Interviewer: The target is a HicB family antitoxin from a Glycomyces type II toxin-antitoxin system.

Its sequence is: MRYKAIAEAAPEGGWVVAVPSLKGAVTQGEDRADAEFMARDLVATILDTPVESVEITLTEVGGGGVEAVVEAWHAKEWT

The starting minibinder is: PSELELTALVRVKGQRIFAKASYEEDEPGKVSIEISDKGRSVIVERREVMSDVYDVLKLAKEEVSEYLAAQ

Folding the sequences together gives this model.
């Protein structure tokens, strides 16, 4: 199972990560590798599946990209 | 009524803990944080306005930190 994750630099340092295909799924990472690890763990736990079955494609986005995903989740366009 | 919900995986003191943050549509200053740890859940309610995902993650980490300190 392959999931797309987006990561943006957080104002306080590190990265904030969202998994757009999973409504509401967010996490953090200290660096890009950590962000990928946390996204994998997040997805595996939400889906109740072994972590080794999850592949993450992490894409770095500009500021506000994660917030745009959150807004989309809470707008009717996600349904 | 609609609810705004984020499922956050946060790390505090090296521990990865799930915190589900939800708002109620008709009370935007009311936030419910559900901390899930080893099959147990603790729900904490706060009166804070969440302006963005960073506010939610900050609150979630603060609540998880308090939870862990109480163990």

All structures and binding outcomes here are computed predictions, not measurements.

What does E5M with L57M do to binding?

Designer: Nothing notable; predicted binding holds steady, and the starting design remains the incumbent. In the binder's helix, Leu57 rests against the target's Val16 and Gln28, while Met57 reaches Val26, Thr27 and Gln28, which looks like an even trade. Binder position 5 only grazes the target either way.

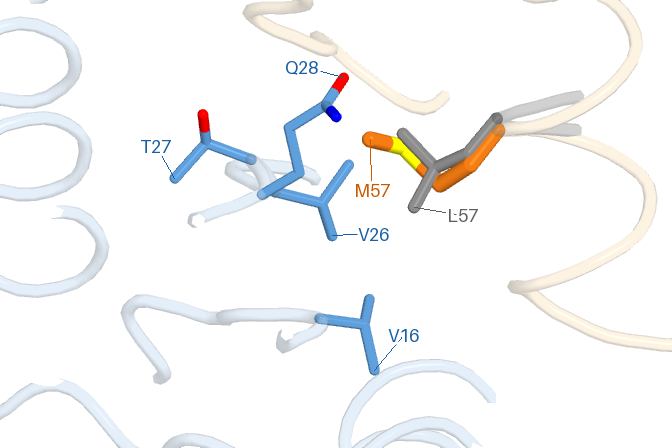
L57M near target Val16, Val26, Thr27 and Gln28, with the old side chain gray, the new one orange and target residues blue. The close-ups each come from a single predicted structure, whose polar contacts are dashed; the discussion ignores those that don't recur across predictions.

Interviewer: What is your best estimate for E5H with L6R: stronger, weaker or preserved binding?

Designer: Far weaker, by this estimate. Leu6, on the binder's first strand, nestles among the target's Gly24, Val26, Val70 and Trp73, and Arg6 keeps only Gly24. A charged group probably suits that nonpolar patch poorly, though I can't exclude a cost from the peripheral His5.

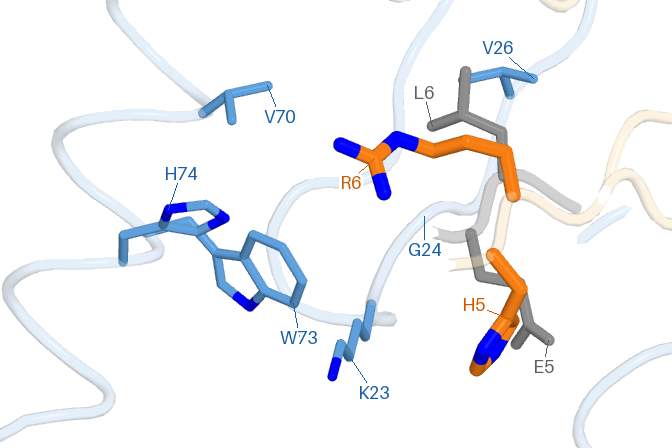
L6R and E5H with target Lys23, Gly24, Val26, Val70, Trp73 and His74.

Interviewer: Would the E25K and K61R variant hurt the binder's grip?

Designer: No, it is predicted to improve it, and becomes the incumbent. On the binder's helix, Lys61 only brushes the target's Gln28, whereas Arg61 lies against it and forms a hydrogen bond. In a binder loop, Glu25 has no lasting contact, while Lys25 just reaches the target's oppositely charged Glu71. Either swap could be helping.

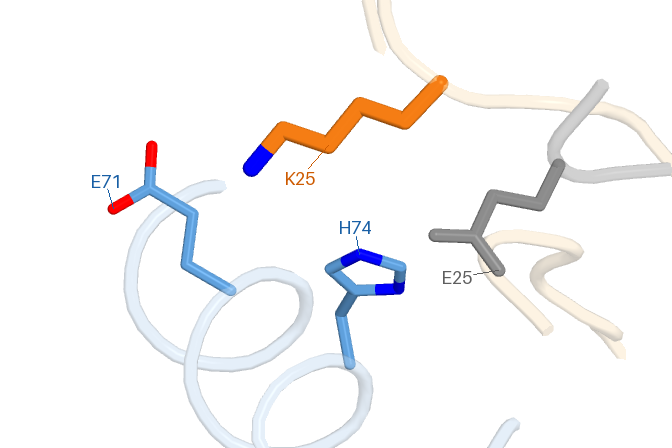
E25K near target Glu71 and His74, with the old binder laid onto the new pose.

Interviewer: What does L4M with S36H do to binding?

Designer: It strengthens predicted binding, so both swaps carry forward. On the binder's first strand, Leu4 touches the target's Val70 and His74, and Met4 keeps only His74. Nearby, binder Glu5 gains a backbone hydrogen bond to His74, and Leu6 regains the Val70 contact it lacks in the previous incumbent. Position 36, on the third strand, has no steady contact as either residue. The first strand may sit better, but neither swap is isolated.

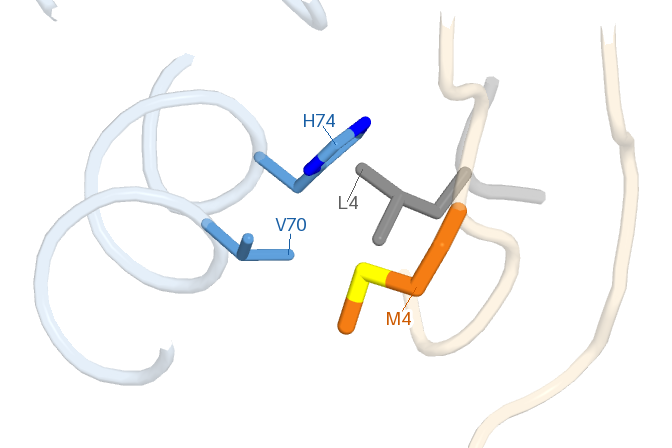
L4M beside target Val70 and His74.

Interviewer: Could you estimate whether L6F with L57N strengthens, weakens or preserves binding?

Designer: Weakens it greatly, by this estimate. The binder's Phe6 keeps the target's Gly24 and Val26 but loses Val70 and Trp73, so the ring may not fit where leucine does. Binder Asn57 hydrogen-bonds to the target's Gln28 but gives up leucine's packing against Thr27 and Gln28. Both losses may matter.

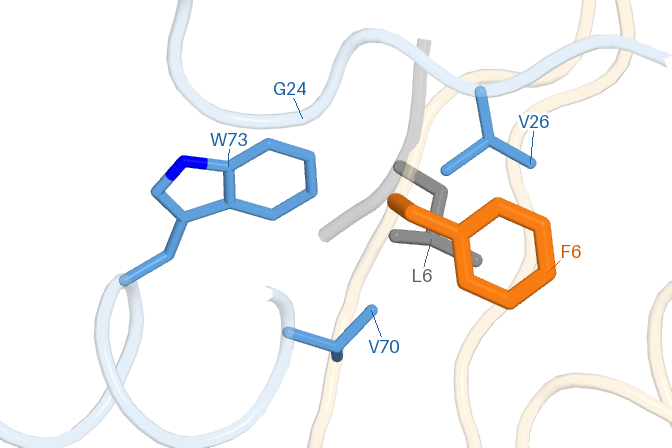
L6F among target Gly24, Val26, Val70 and Trp73.

Interviewer: Would the A8I and L57Y variant hurt the grip?

Designer: Yes, it is expected to weaken binding. On the binder's first strand, Ile8 only skims the target's Val26, as alanine does. Binder Tyr57 keeps the target's Gln28 but loses Thr27, and binder Leu6 comes away from Val26. The added bulk seems to disturb the fit.

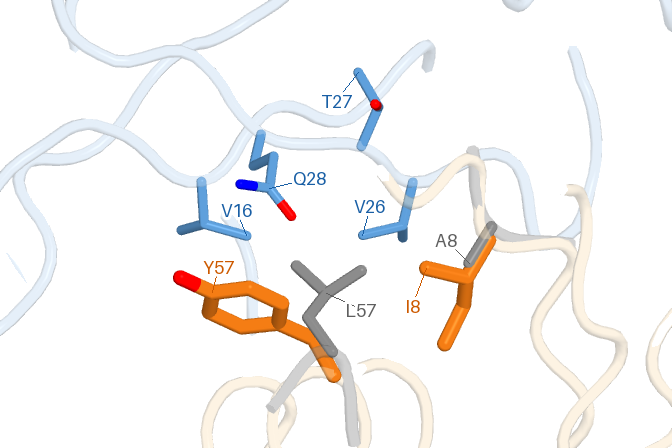
L57Y and A8I with target Val16, Val26, Thr27 and Gln28.

Interviewer: What does E3D with L6R do to binding?

Designer: It sharply weakens predicted binding. Near the binder's N-terminus, Asp3 loses only a glancing touch on the target's His74. Binder Arg6 retains just Val70 from leucine's patch on the target. Arginine here fares badly alongside different swaps, which points to position 6 as the likely cause.

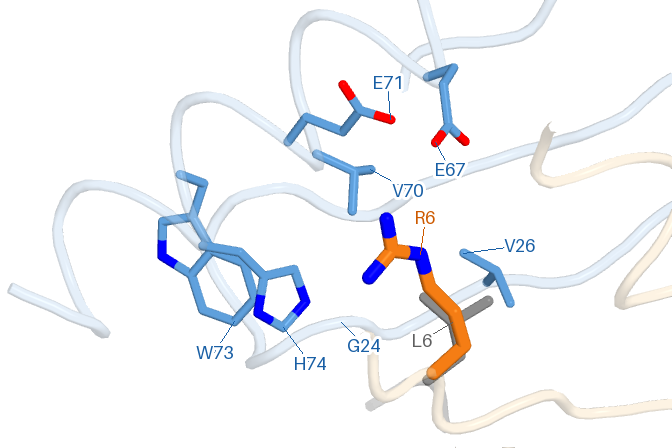
L6R with target Gly24, Val26, Glu67, Val70, Glu71, Trp73 and His74.

Interviewer: Your best estimate for L6M with R11E: stronger, weaker or preserved?

Designer: Much weaker, by this estimate. Arg11, on the binder's first strand, forms salt bridges with the target's Glu30 and Asp34 and leans on Met38. Glu11 loses all of that and puts a negative charge beside Asp34, where repulsion is likely. Binder Met6 also drops the target's Gly24 and Trp73, so the cost may be shared.

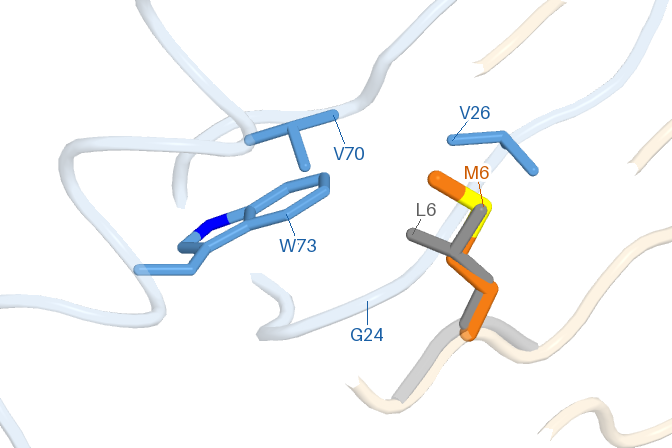
L6M among target Gly24, Val26, Val70 and Trp73.

Interviewer: Would the S51T and R61K variant hurt the grip?

Designer: No, predicted binding holds steady, and the incumbent stays. Binder loop position 51 hardly meets the target's Glu67 as serine or threonine. Binder Lys61 loses arginine's hydrogen bond and packing with the target's Gln28, which suggests those contacts are dispensable.

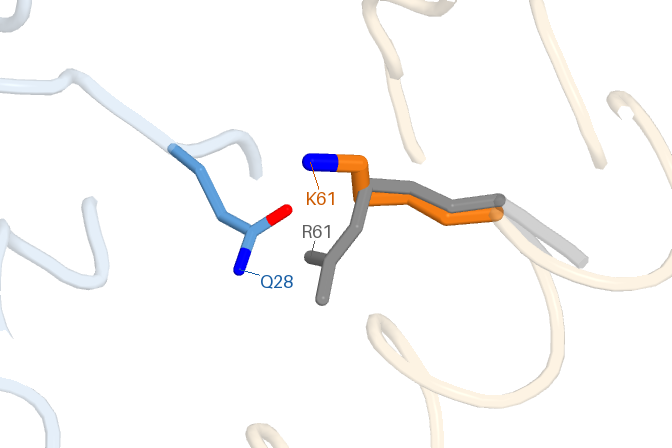
R61K beside target Gln28.

Interviewer: What does K25E with R61K do to binding?

Designer: It weakens modelled binding. In this incumbent, the binder's Lys25 forms salt bridges with Glu67 and Glu71 on a target helix, whereas Glu25 sets a like charge near Glu71. Lys61 again loses its hold on the target's Gln28, but that swap is tolerated alongside S51T, so the charge reversal is the likelier cause.

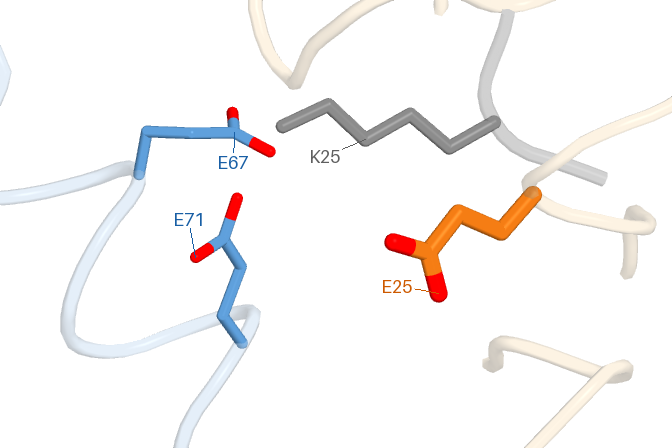
K25E near target Glu67 and Glu71.

Interviewer: Could you estimate whether A8K with L9F strengthens, weakens or preserves binding?

Designer: Weakens it severely, by this estimate. The binder's Leu9 pairs its backbone with the target's Val26 and tucks its side chain against Met38, Asp41 and Leu42. Phe9 also reaches Thr45 but loses the Val26 backbone bond, perhaps because the ring displaces the strand. Binder Lys8 gains packing and a hydrogen bond with the target's Gln28, yet the new contacts don't rescue the variant.

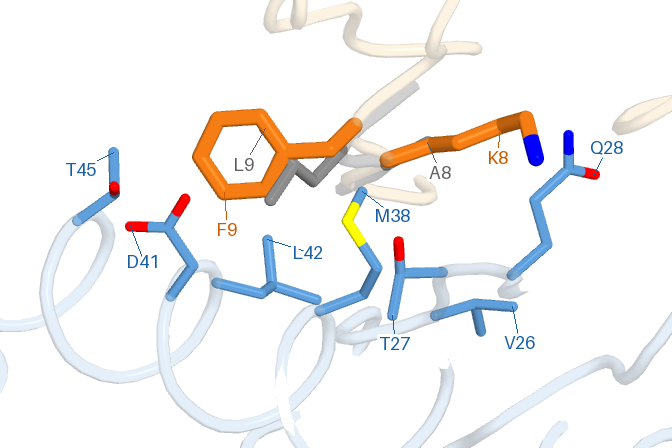
L9F and A8K with target Val26, Thr27, Gln28, Met38, Asp41, Leu42 and Thr45.

Interviewer: Would the L6V and R61L variant hurt the grip?

Designer: Yes, it is predicted to weaken binding. The binder's Val6 touches only the target's Val26, and binder Leu61 loses contact with Gln28 altogether. Since the Gln28 bond appears dispensable, I suspect valine is too short to span leucine's patch, although the swaps aren't separated.

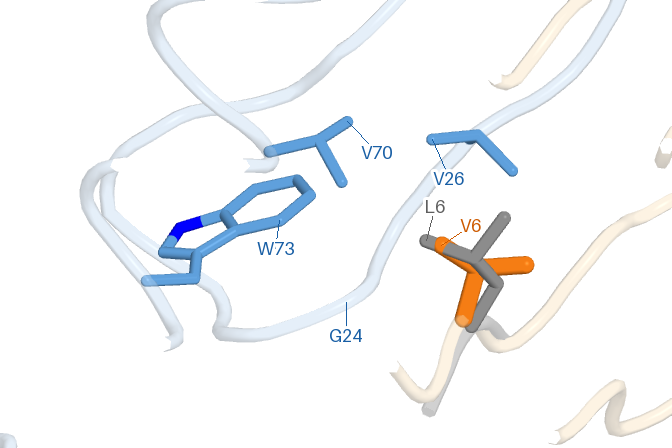
L6V among target Gly24, Val26, Val70 and Trp73.

Interviewer: What does T7N with Y54R do to binding?

Designer: Nothing notable in the prediction, so the incumbent stays. The binder's Asn7 preserves threonine's backbone pairing with the target's Gly24 and Val26, and trades contact with Ile46 for a hydrogen bond to the Lys23 backbone. On the binder's helix, Arg54 keeps the target's Val16 but loses tyrosine's contacts with Ala10, Pro11 and Glu12. The intact strand pairing may explain the tolerance.

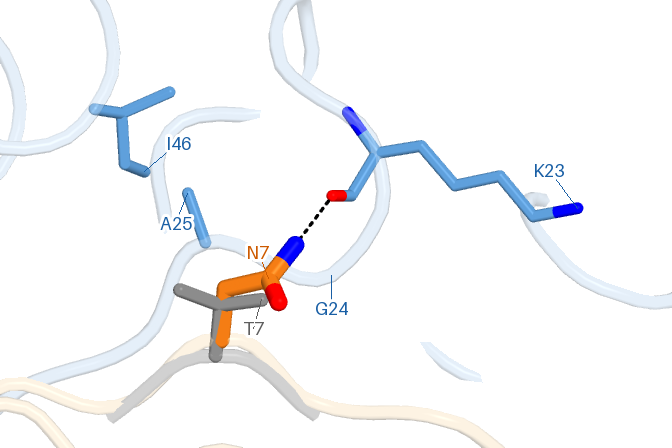
T7N with target Lys23, Gly24, Ala25 and Ile46.

Interviewer: Your best estimate for E5Q with R11Y: stronger, weaker or preserved?

Designer: Far weaker, by this estimate. The binder's Tyr11 merely brushes the target's Gln28 and Met38, and the salt bridges to Glu30 and Asp34 vanish. Binder Gln5 also loses the backbone hydrogen bond to the target's His74. Taken with R11E, this suggests that the acidic patch favors a positive partner.

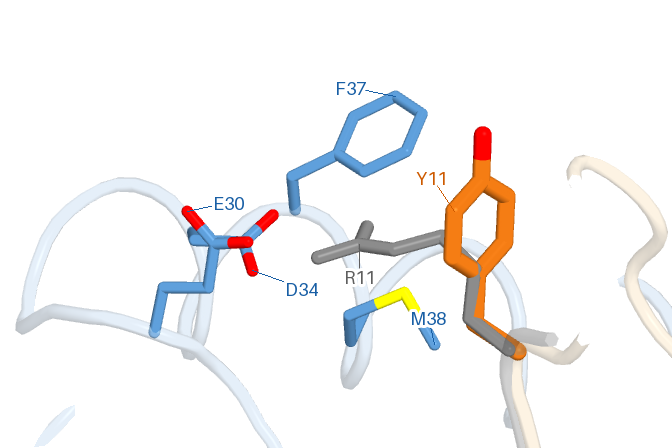
R11Y with target Glu30, Asp34, Phe37 and Met38.

Interviewer: Would the P1S and E5D variant hurt the grip?

Designer: No, it is predicted to improve it, and becomes the incumbent. Binder position 1 makes no lasting contact either way, and Asp5 keeps the same backbone hydrogen bond to the target's His74 as Glu5. The contacts don't explain the gain.

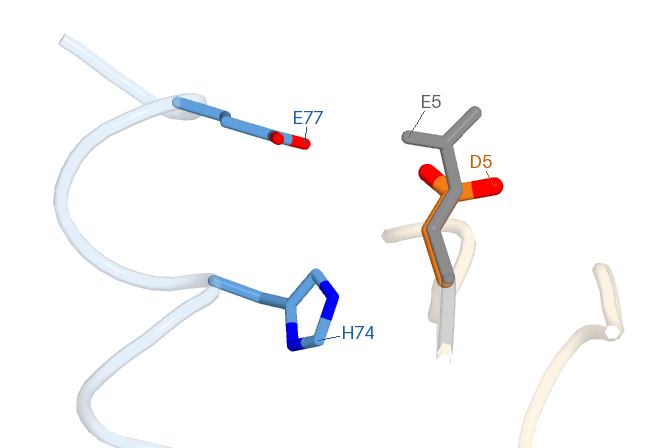
E5D near target His74 and Glu77.

Interviewer: What does L9F with Y54H do to binding?

Designer: It greatly weakens predicted binding. The binder's Phe9 keeps its backbone bonds this time but exchanges the target's Met38 for Thr45. Along the same strand, binder Leu6 loses the target's Val70 and Trp73, and binder Asp5 loses His74. Binder His54 retains tyrosine's packing and adds a hydrogen bond to the target's Glu8. Both variants with Phe9 loosen the first strand's contacts, so the ring is the likelier problem.

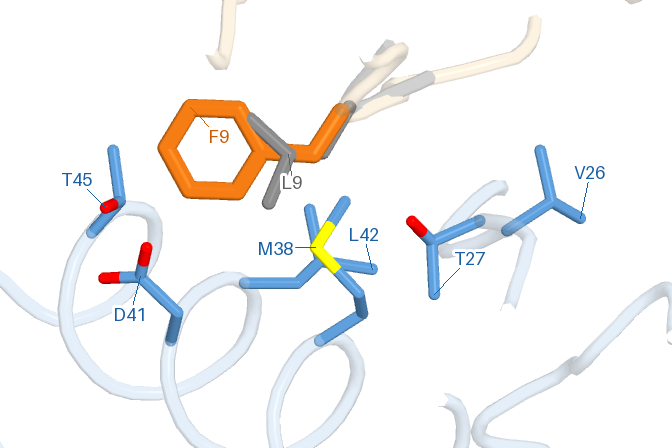
L9F with target Val26, Thr27, Met38, Asp41, Leu42 and Thr45.

Interviewer: Which design comes out best overall?

Designer: The incumbent carrying P1S, L4M, E5D, E25K, S36H and K61R. It is predicted to bind far better than the start, with a confidently modelled interface.

Its sequence is: SSEMDLTALVRVKGQRIFAKASYEKDEPGKVSIEIHDKGRSVIVERREVMSDVYDVLKLAREEVSEYLAAQ

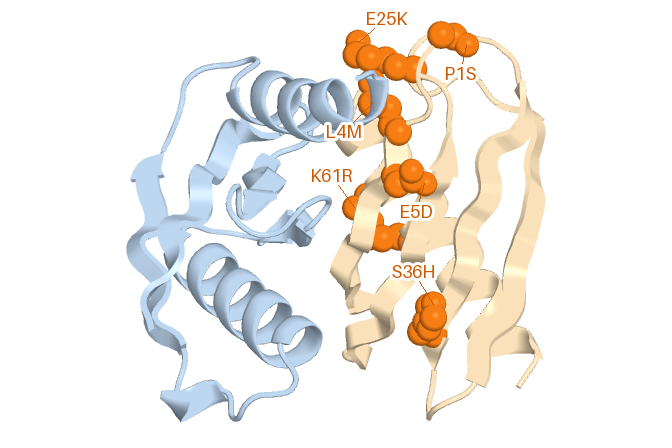
The whole final complex, with the target pale blue, the binder pale orange and side chains that differ from the start as orange spheres.

Interviewer: What does this target want from a binder?

Designer: The predictions favor a strand whose backbone, at positions 7 and 9, pairs with the target's Gly24 and Val26. Because the swaps come in pairs, individual preferences are inferences. Along that strand, Leu6 suits the nonpolar patch around the target's Val26, Val70 and Trp73, Leu9 suits the helix face at Met38 and Leu42, and Arg11 complements Glu30 and Asp34.

Around this core, the binder's Arg16 pairs with the target's Asp41, Phe18 covers Leu42 and Thr45, and Val53 sits among target valines, though no variant tests those three. The predictions also favor lysine over glutamate at binder position 25, near the target's Glu67 and Glu71, even though those salt bridges come and go. At position 57, they favor leucine or methionine against the target's strand around Gln28. Binder positions 7, 54 and 61 tolerate some change.

They argue against arginine, phenylalanine, methionine or valine at binder position 6, phenylalanine at 9, glutamate or tyrosine at 11 and, less clearly, larger side chains at 8 and asparagine or tyrosine at 57. At positions 6 and 9, being hydrophobic doesn't appear to be enough: the predictions favor leucine's size and shape.